Redesigning a minibinder against gas vesicle protein K

The starting design was a 74-residue minibinder that lay with its first and third helices against a largely helical target, gas vesicle protein K from the Terrabacteria group (possibly just one domain of it).

Target: MKVSKIKEEAIVSRRLVVLLDELSQELQNTVELLAQLKVKGLTQEQVELILGELSAAISHLHEHTDGLDELIMDEINRFQ

Starting binder: MSKEEQIELALRIARAGKEMIERYGPEAAEKALKIAKEFLEKVKSKELTAKEFQEAIREFWKKVVKLEREILAQ

Computed backbone of the complex, before any changes:
């Protein structure tokens, strides 16, 4: 009879889970803005407002992702 | 972008940042409110060029993200 080894569950830290969830939410917001920009018949004022919101979303992503790759790698190293 | 449009967008941005932080409790919400007020005053105090407005938005998100990371590191 083979003795099966119970797999230790890989639990991502609370900090990283929250940061990745924020990333997911802002990515969704950005995709929605890109879709809005494709709407036919937009006025110049409407385009300017959508581009403003998109610029803000990109700024948020820029700051949010800064160092996030290092945090992900740190999490991987924590399992080893 | 007109000043009126800058203010309207800044209000939406400030709200988004404040809502992101306030879920961590009333102390966090107070800190986010201070960051939001500083950002809104910058946008309202004078007419900003497009570059200056973009820089103000970028600085706002830098402060908000830094605050969230500090809260989560505790």
């Amino acid at each position: 009879m083979k003795v099966s080894k119970i797999k230790e569950e890989a639990i991502v830290s609370r900090r990283l889970v929250v940061l990745l969830d924020e990333l997911s939410q802002e990515l969704q917001n950005t995709v929605e803005l890109l879709a809005q920009l494709k709407v036919k018949g937009l006025t110049q004022e409407q385009v300017e407002l959508i581009l403003g919101e998109l610029s803000a979303a990109i700024s948020h992503l820029h700051e949010h992702t800064d160092g996030l790759d290092e945090l992900i790698m740190d999490e991987i190293n924590r399992f080893q | 972008m007109s000043k009126e449009e800058q203010i309207e967008l800044a209000l939406r941005i400030a709200r988004a940042g404040k809502e992101m932080i306030e879920r961590y409790g009333p102390e966090a919400a107070e800190k986010a409110l201070k960051i939001a007020k500083e950002f809104l005053e910058k946008v309202k105090s004078k007419e900003l060029t497009a570059k200056e407005f973009q820089e103000a938005i970028r600085e706002f998100w830098k402060k908000v993200v830094k605050l969230e990371r500090e809260i989560l590191a505790q």

All structures and binding outcomes here came from computation, and none was measured.

On the binder's first helix, Leu9 and Ile13 rested on the target's Gly52, Glu53 and Ala56, while Arg12 formed a salt bridge with that same glutamate. On its third, Arg58, Trp61, Lys62 and Val65 surrounded the target's Glu63, and Leu72 met the target's Arg15, Val18 and Leu19. Each mutant was compared with the best design so far, called the reference.

The mutant changing arginine 58 to histidine, tryptophan 61 to histidine and valine 65 to lysine was predicted to bind far worse. All three original residues had touched the target's Glu63, and the tryptophan had also hydrogen-bonded to the backbone of target Ala56. No reliable pose emerged, so any explanation is tentative, but much packing surface was probably lost.

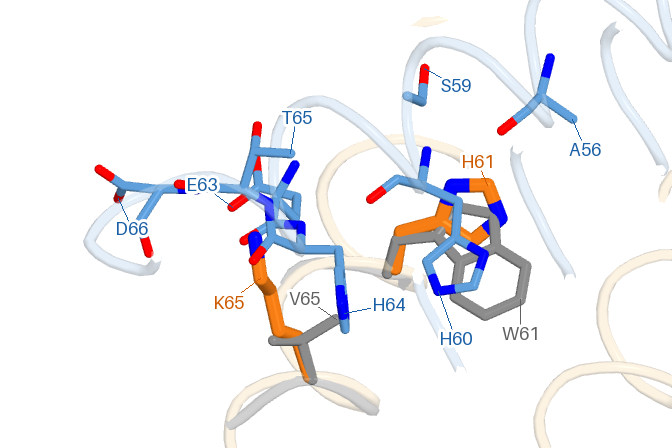
Tryptophan 61 to histidine and valine 65 to lysine, overlaid on the earlier pose near target Ser59, His60, Glu63 and His64, with old side chains gray, new ones orange and target residues blue. Only one of the repeated predictions is pictured each time, with dashes for its possible hydrogen bonds; some don't hold up in repeat predictions, and the text doesn't count them.

With methionine 20 to phenylalanine, lysine 62 to glutamate and leucine 72 to tyrosine, the modelled hold on the target was much looser than the reference's. This binder could not be placed with confidence either. Glutamate would have brought a like charge to the target's Glu63, and the rings may have crowded sites suited to slimmer side chains.

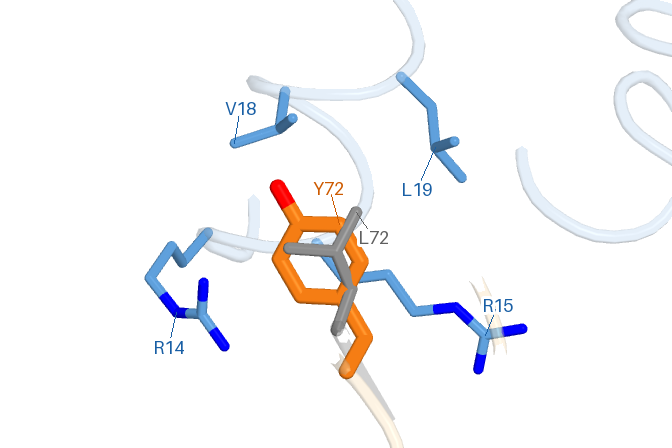
Leucine 72 to tyrosine, overlaid on the earlier pose beside target Arg15, Val18 and Leu19.

Arginine 58 to tyrosine plus glutamate 68 to glutamine came out as affinity-reducing in the prediction. Glutamine should have eased repulsion from the target's Glu22, while tyrosine removed a positive charge beside target His62 and Glu63. The uncertain pose left the cause open.

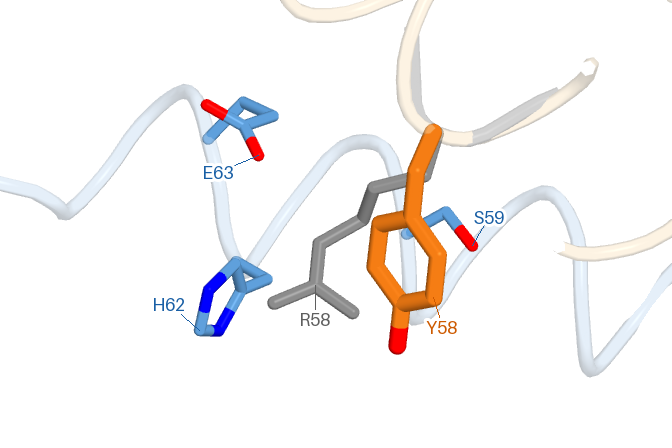
Arginine 58 to tyrosine, with target Ser59, His62 and Glu63.

The binder carrying isoleucine 13 to valine, lysine 62 to arginine and glutamate 68 to arginine showed a predicted gain in affinity. Arg62 added a salt bridge to the target's Glu63, where lysine had only packed, and Arg68 turned repulsion from target Glu22 into another. These plausibly outweighed Val13's fainter contact with target Ala56. This became the reference.

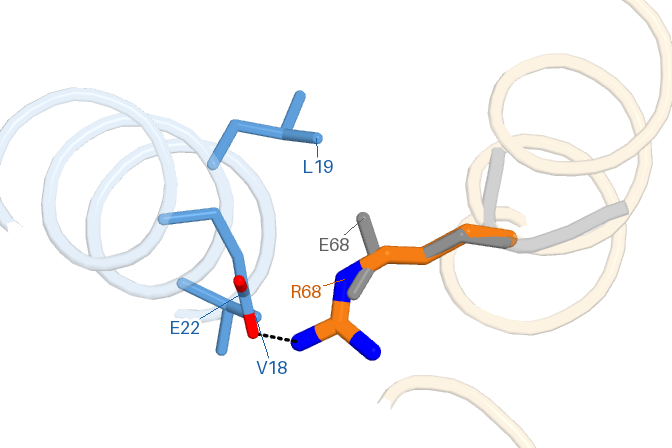
Glutamate 68 to arginine, with target Val18, Leu19 and Glu22.

With arginine 62 to lysine and leucine 72 to methionine, the computed complex was likely much looser. Lysine lost the bridge to the target's Glu63, perhaps because it offers fewer hydrogen-bonding options than arginine. Methionine traded target Val18 for Leu71 and made a backbone hydrogen bond to target Arg15, which evidently did not rescue the pair.

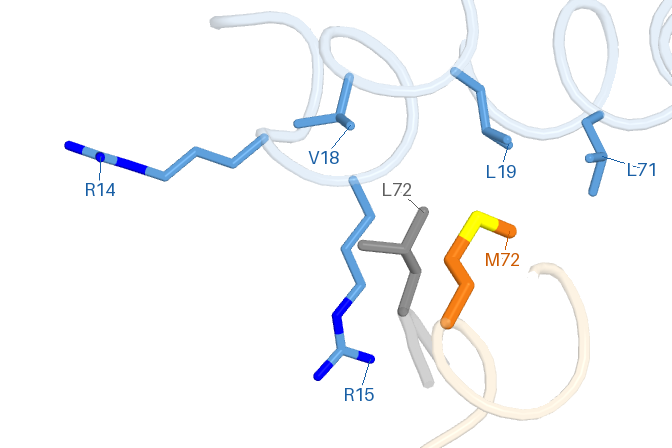
Leucine 72 to methionine, with target Arg15, Val18, Leu19 and Leu71.

The combination of leucine 9 to alanine, arginine 58 to glutamine and arginine 68 to lysine performed far worse than the reference in the model. No dependable pose resulted. Alanine probably left a gap over the target's Gly52, and glutamine gave up the charge beside target Glu63.

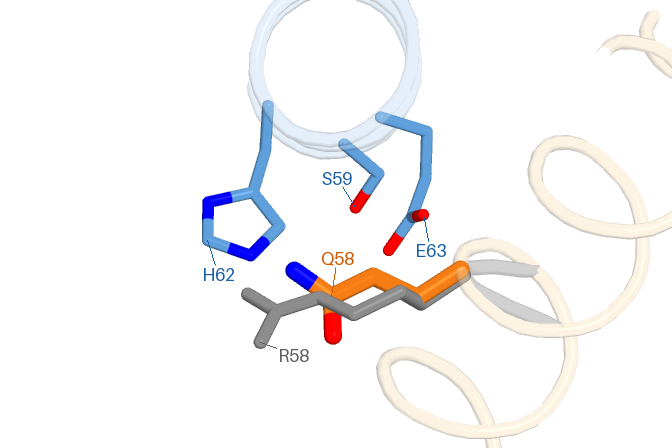
Arginine 58 to glutamine, overlaid on the earlier pose near target Ser59, His62 and Glu63.

The mutant with tyrosine 24 to methionine, glutamine 54 to arginine and arginine 68 to tyrosine was expected to bind far worse. The binder's positions 24 and 54 had only grazed the target. Tyr68 lay against target Leu19 and Glu22 without the salt bridge, and the binder's Met20 lost touch with target His60. Either loss could have contributed.

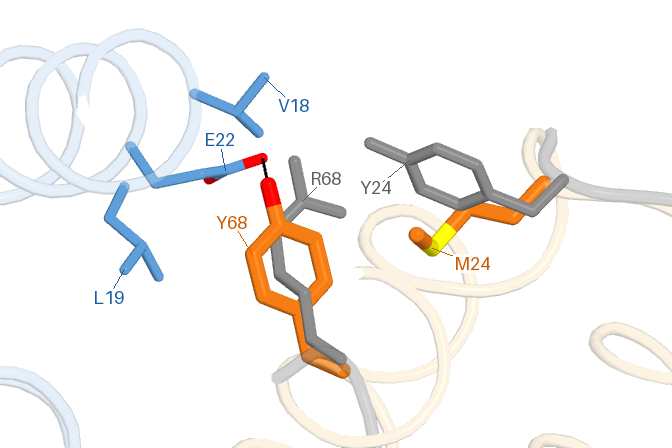
Arginine 68 to tyrosine and tyrosine 24 to methionine, with target Val18, Leu19 and Glu22.

Methionine 20 to glutamine with arginine 68 to glutamate gave a much firmer predicted hold. The binder's Gln20 kept its packing on target Glu22 and hydrogen-bonded to target His60, which methionine had merely touched. The binder's Arg58 also gained a salt bridge to target Glu63. These bonds may explain the gain, although Glu68 gave up a bridge and again faced a like charge. Both changes went into the new reference.

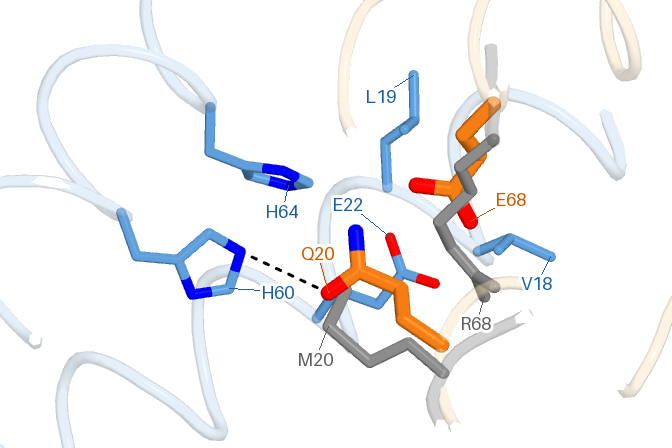
Methionine 20 to glutamine and arginine 68 to glutamate, with target Glu22, His60 and His64.

The model marked methionine 1 to isoleucine, isoleucine 57 to leucine and glutamate 68 to methionine as affinity-reducing. Ile1 lost a faint contact, Leu57 still sat on the target's Ala56, and Met68 packed against target Glu22 without repulsion. However, the binder's Gln20 lost its bond to target His60, suggesting a cost away from the changed positions.

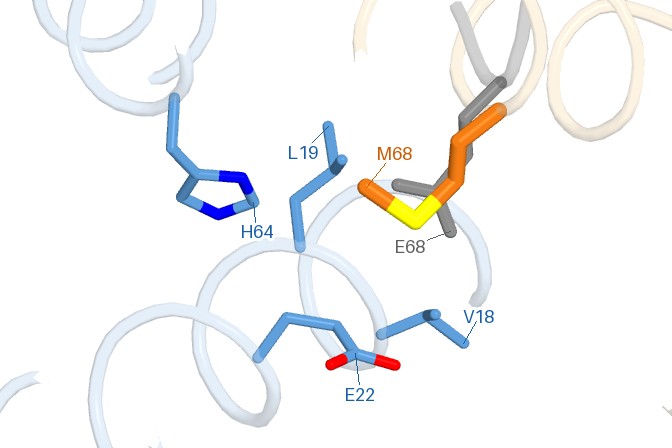
Glutamate 68 to methionine, with target Val18, Leu19, Glu22 and His64.

The binder carrying glutamate 68 to arginine and arginine 69 to lysine showed a large computed loss of affinity. This time Arg68 hydrogen-bonded to the target's His64 and formed no salt bridge. Lys69 kept arginine's bond to the target backbone at Asp66 but lost the one at His64, along with packing on target Leu71. The binder's Gln20 hydrogen bond and Arg58 salt bridge also disappeared, which probably added to the damage.

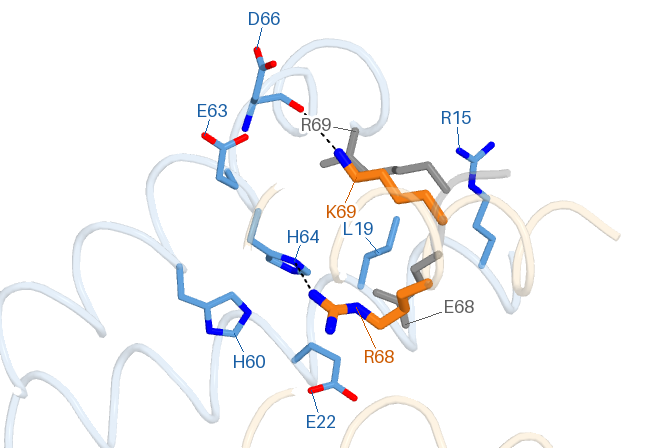
Arginine 69 to lysine and glutamate 68 to arginine, with target Glu22, His64 and Asp66.

With valine 13 to isoleucine and glutamate 68 to alanine, the predicted complex was likely far looser. Isoleucine restored packing on the target's Ala56, while alanine made no lasting contact. The binder's Arg58 lost its hydrogen bond to target His62 and its packing there and on Glu63, a possible cause. Removing the repulsion had again brought no overall benefit.

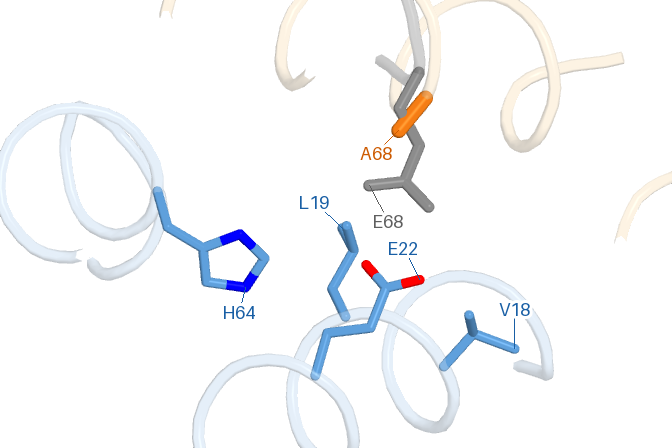
Glutamate 68 to alanine, with target Val18, Leu19, Glu22 and His64.

Leucine 9 to phenylalanine together with leucine 72 to phenylalanine performed far worse in the prediction. The leucines had fitted against the target's Gly52 and Glu53 at one end and its Arg15 and Leu19 at the other. Rigid rings may have been too bulky, but there was no trustworthy pose to check.

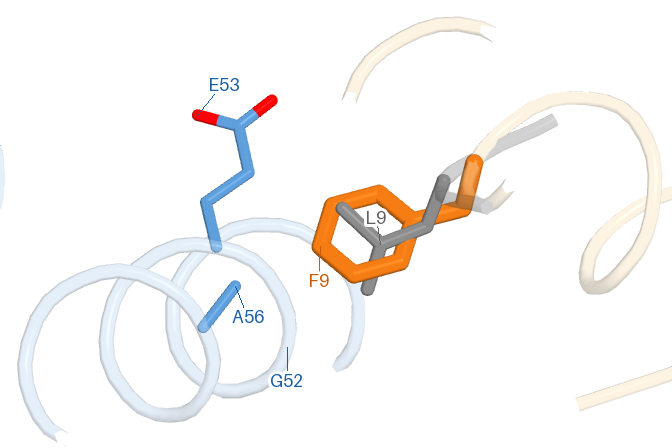
Leucine 9 to phenylalanine, with target Gly52, Glu53 and Ala56.

The mutant with glutamine 20 to asparagine, tryptophan 61 to tyrosine and glutamate 68 to aspartate was predicted to bind about as well as the reference, which was kept. Tyrosine covered the target's Ser59, His60 and Glu63 as tryptophan had, and aspartate preserved the negative charge. The shorter Asn20 lost the bond to target His60, so that bond was apparently dispensable in this combination.

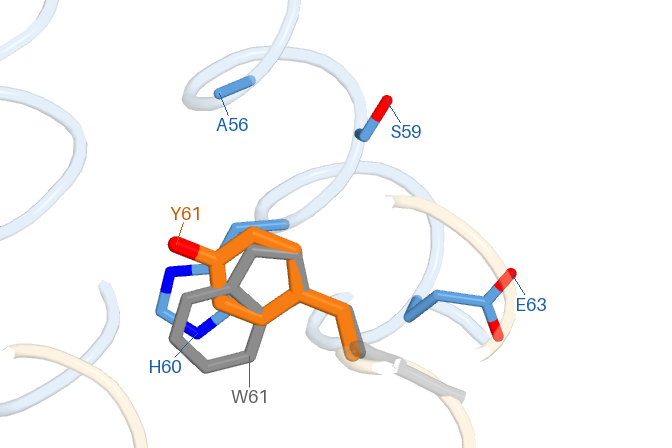
Tryptophan 61 to tyrosine, with target Ala56, Ser59, His60 and Glu63.

After glutamate 5 to tyrosine, leucine 9 to valine and arginine 58 to lysine, the modelled hold was looser. Tyr5 replaced repulsion with a hydrogen bond to the target's Glu45. But Val9 no longer reached target Glu53, and Lys58 lost arginine's bonds to target His62 and Glu63. Those losses presumably dominated.

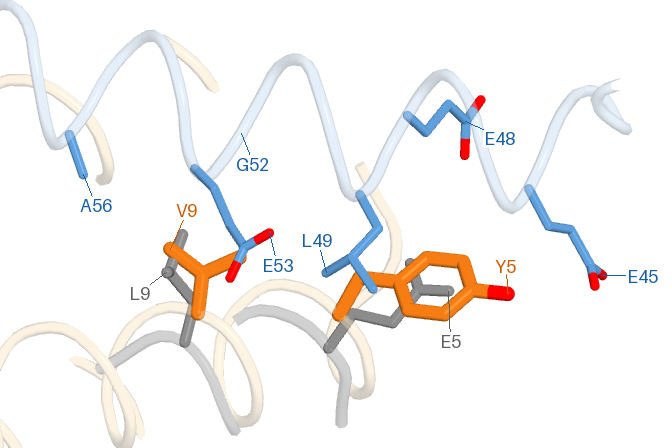
Leucine 9 to valine and glutamate 5 to tyrosine, with target Glu45, Leu49, Gly52 and Glu53.

Alanine 16 to lysine, lysine 18 to glutamate and tyrosine 24 to histidine were together predicted to enhance affinity. Where alanine had made no steady contact, Lys16 reached a salt bridge with the target's Glu26, the likeliest source of the gain. The binder's Glu18 stayed clear of the target, and its His24 only brushed target Val18. This became the reference.

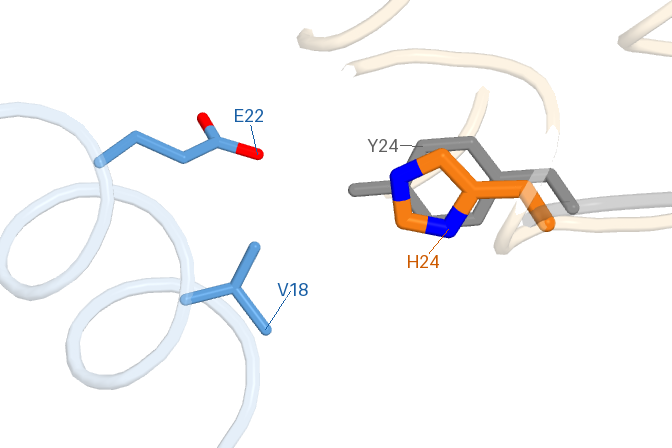
Tyrosine 24 to histidine, with target Val18 and Glu22.

The binder carrying arginine 58 to glutamine, glutamate 68 to tyrosine and leucine 72 to aspartate showed a large predicted loss of affinity. Its placement was unreliable. Glutamine could not keep the salt bridge to the target's Glu63, and aspartate would have pressed a charge against the hydrophobic target residues Val18 and Leu19.

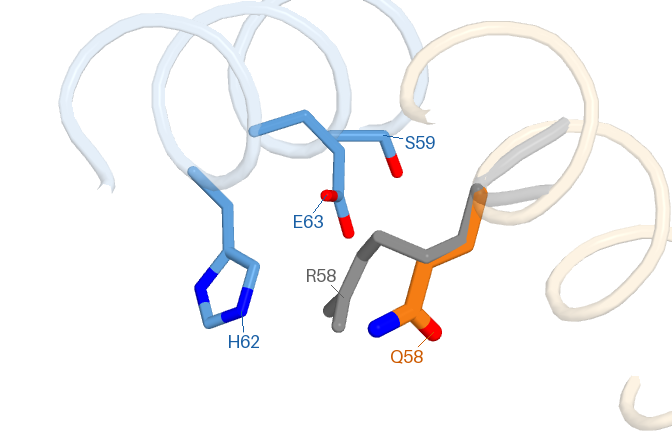
Arginine 58 to glutamine, overlaid on the earlier pose beside target Ser59, His62 and Glu63.

The best design overall carried Val13, Lys16, Glu18, Gln20, His24 and Arg62, with position 68 back at glutamate. It was predicted to bind far better than the start, through a confidently modelled interface.

Final binder: MSKEEQIELALRVARKGEEQIERHGPEAAEKALKIAKEFLEKVKSKELTAKEFQEAIREFWRKVVKLEREILAQ

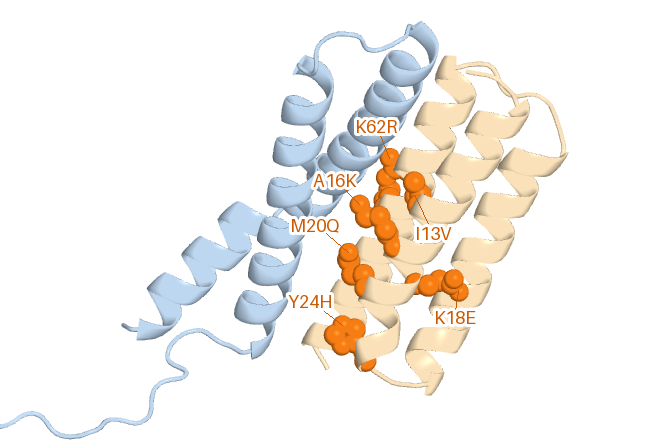
The whole final complex, with the target pale blue, the binder pale orange and side chains that differ from the start as orange spheres.

Since changes always came in groups, the lessons for single positions are inferences. The predictions favored positive side chains facing the target's glutamates: the binder's Arg12 at Glu53, Lys16 at Glu26, and Arg58 and Arg62 at Glu63. They also favored the binder's Arg69 against the target backbone, a polar amide at 20, tryptophan or tyrosine at 61, and leucines at 9 and 72, with Ile57 and Val65 supplying further packing.

They argued against replacing Arg58 or either leucine, since every mutant that did so fared worse, and against substituting lysine for arginine at the interface. They also gave no reason to remove every like charge. Once Gln20 was present, only mutants that kept an acidic residue at binder position 68 matched or beat the reference, despite the nearby target Glu22, a preference the contacts did not explain.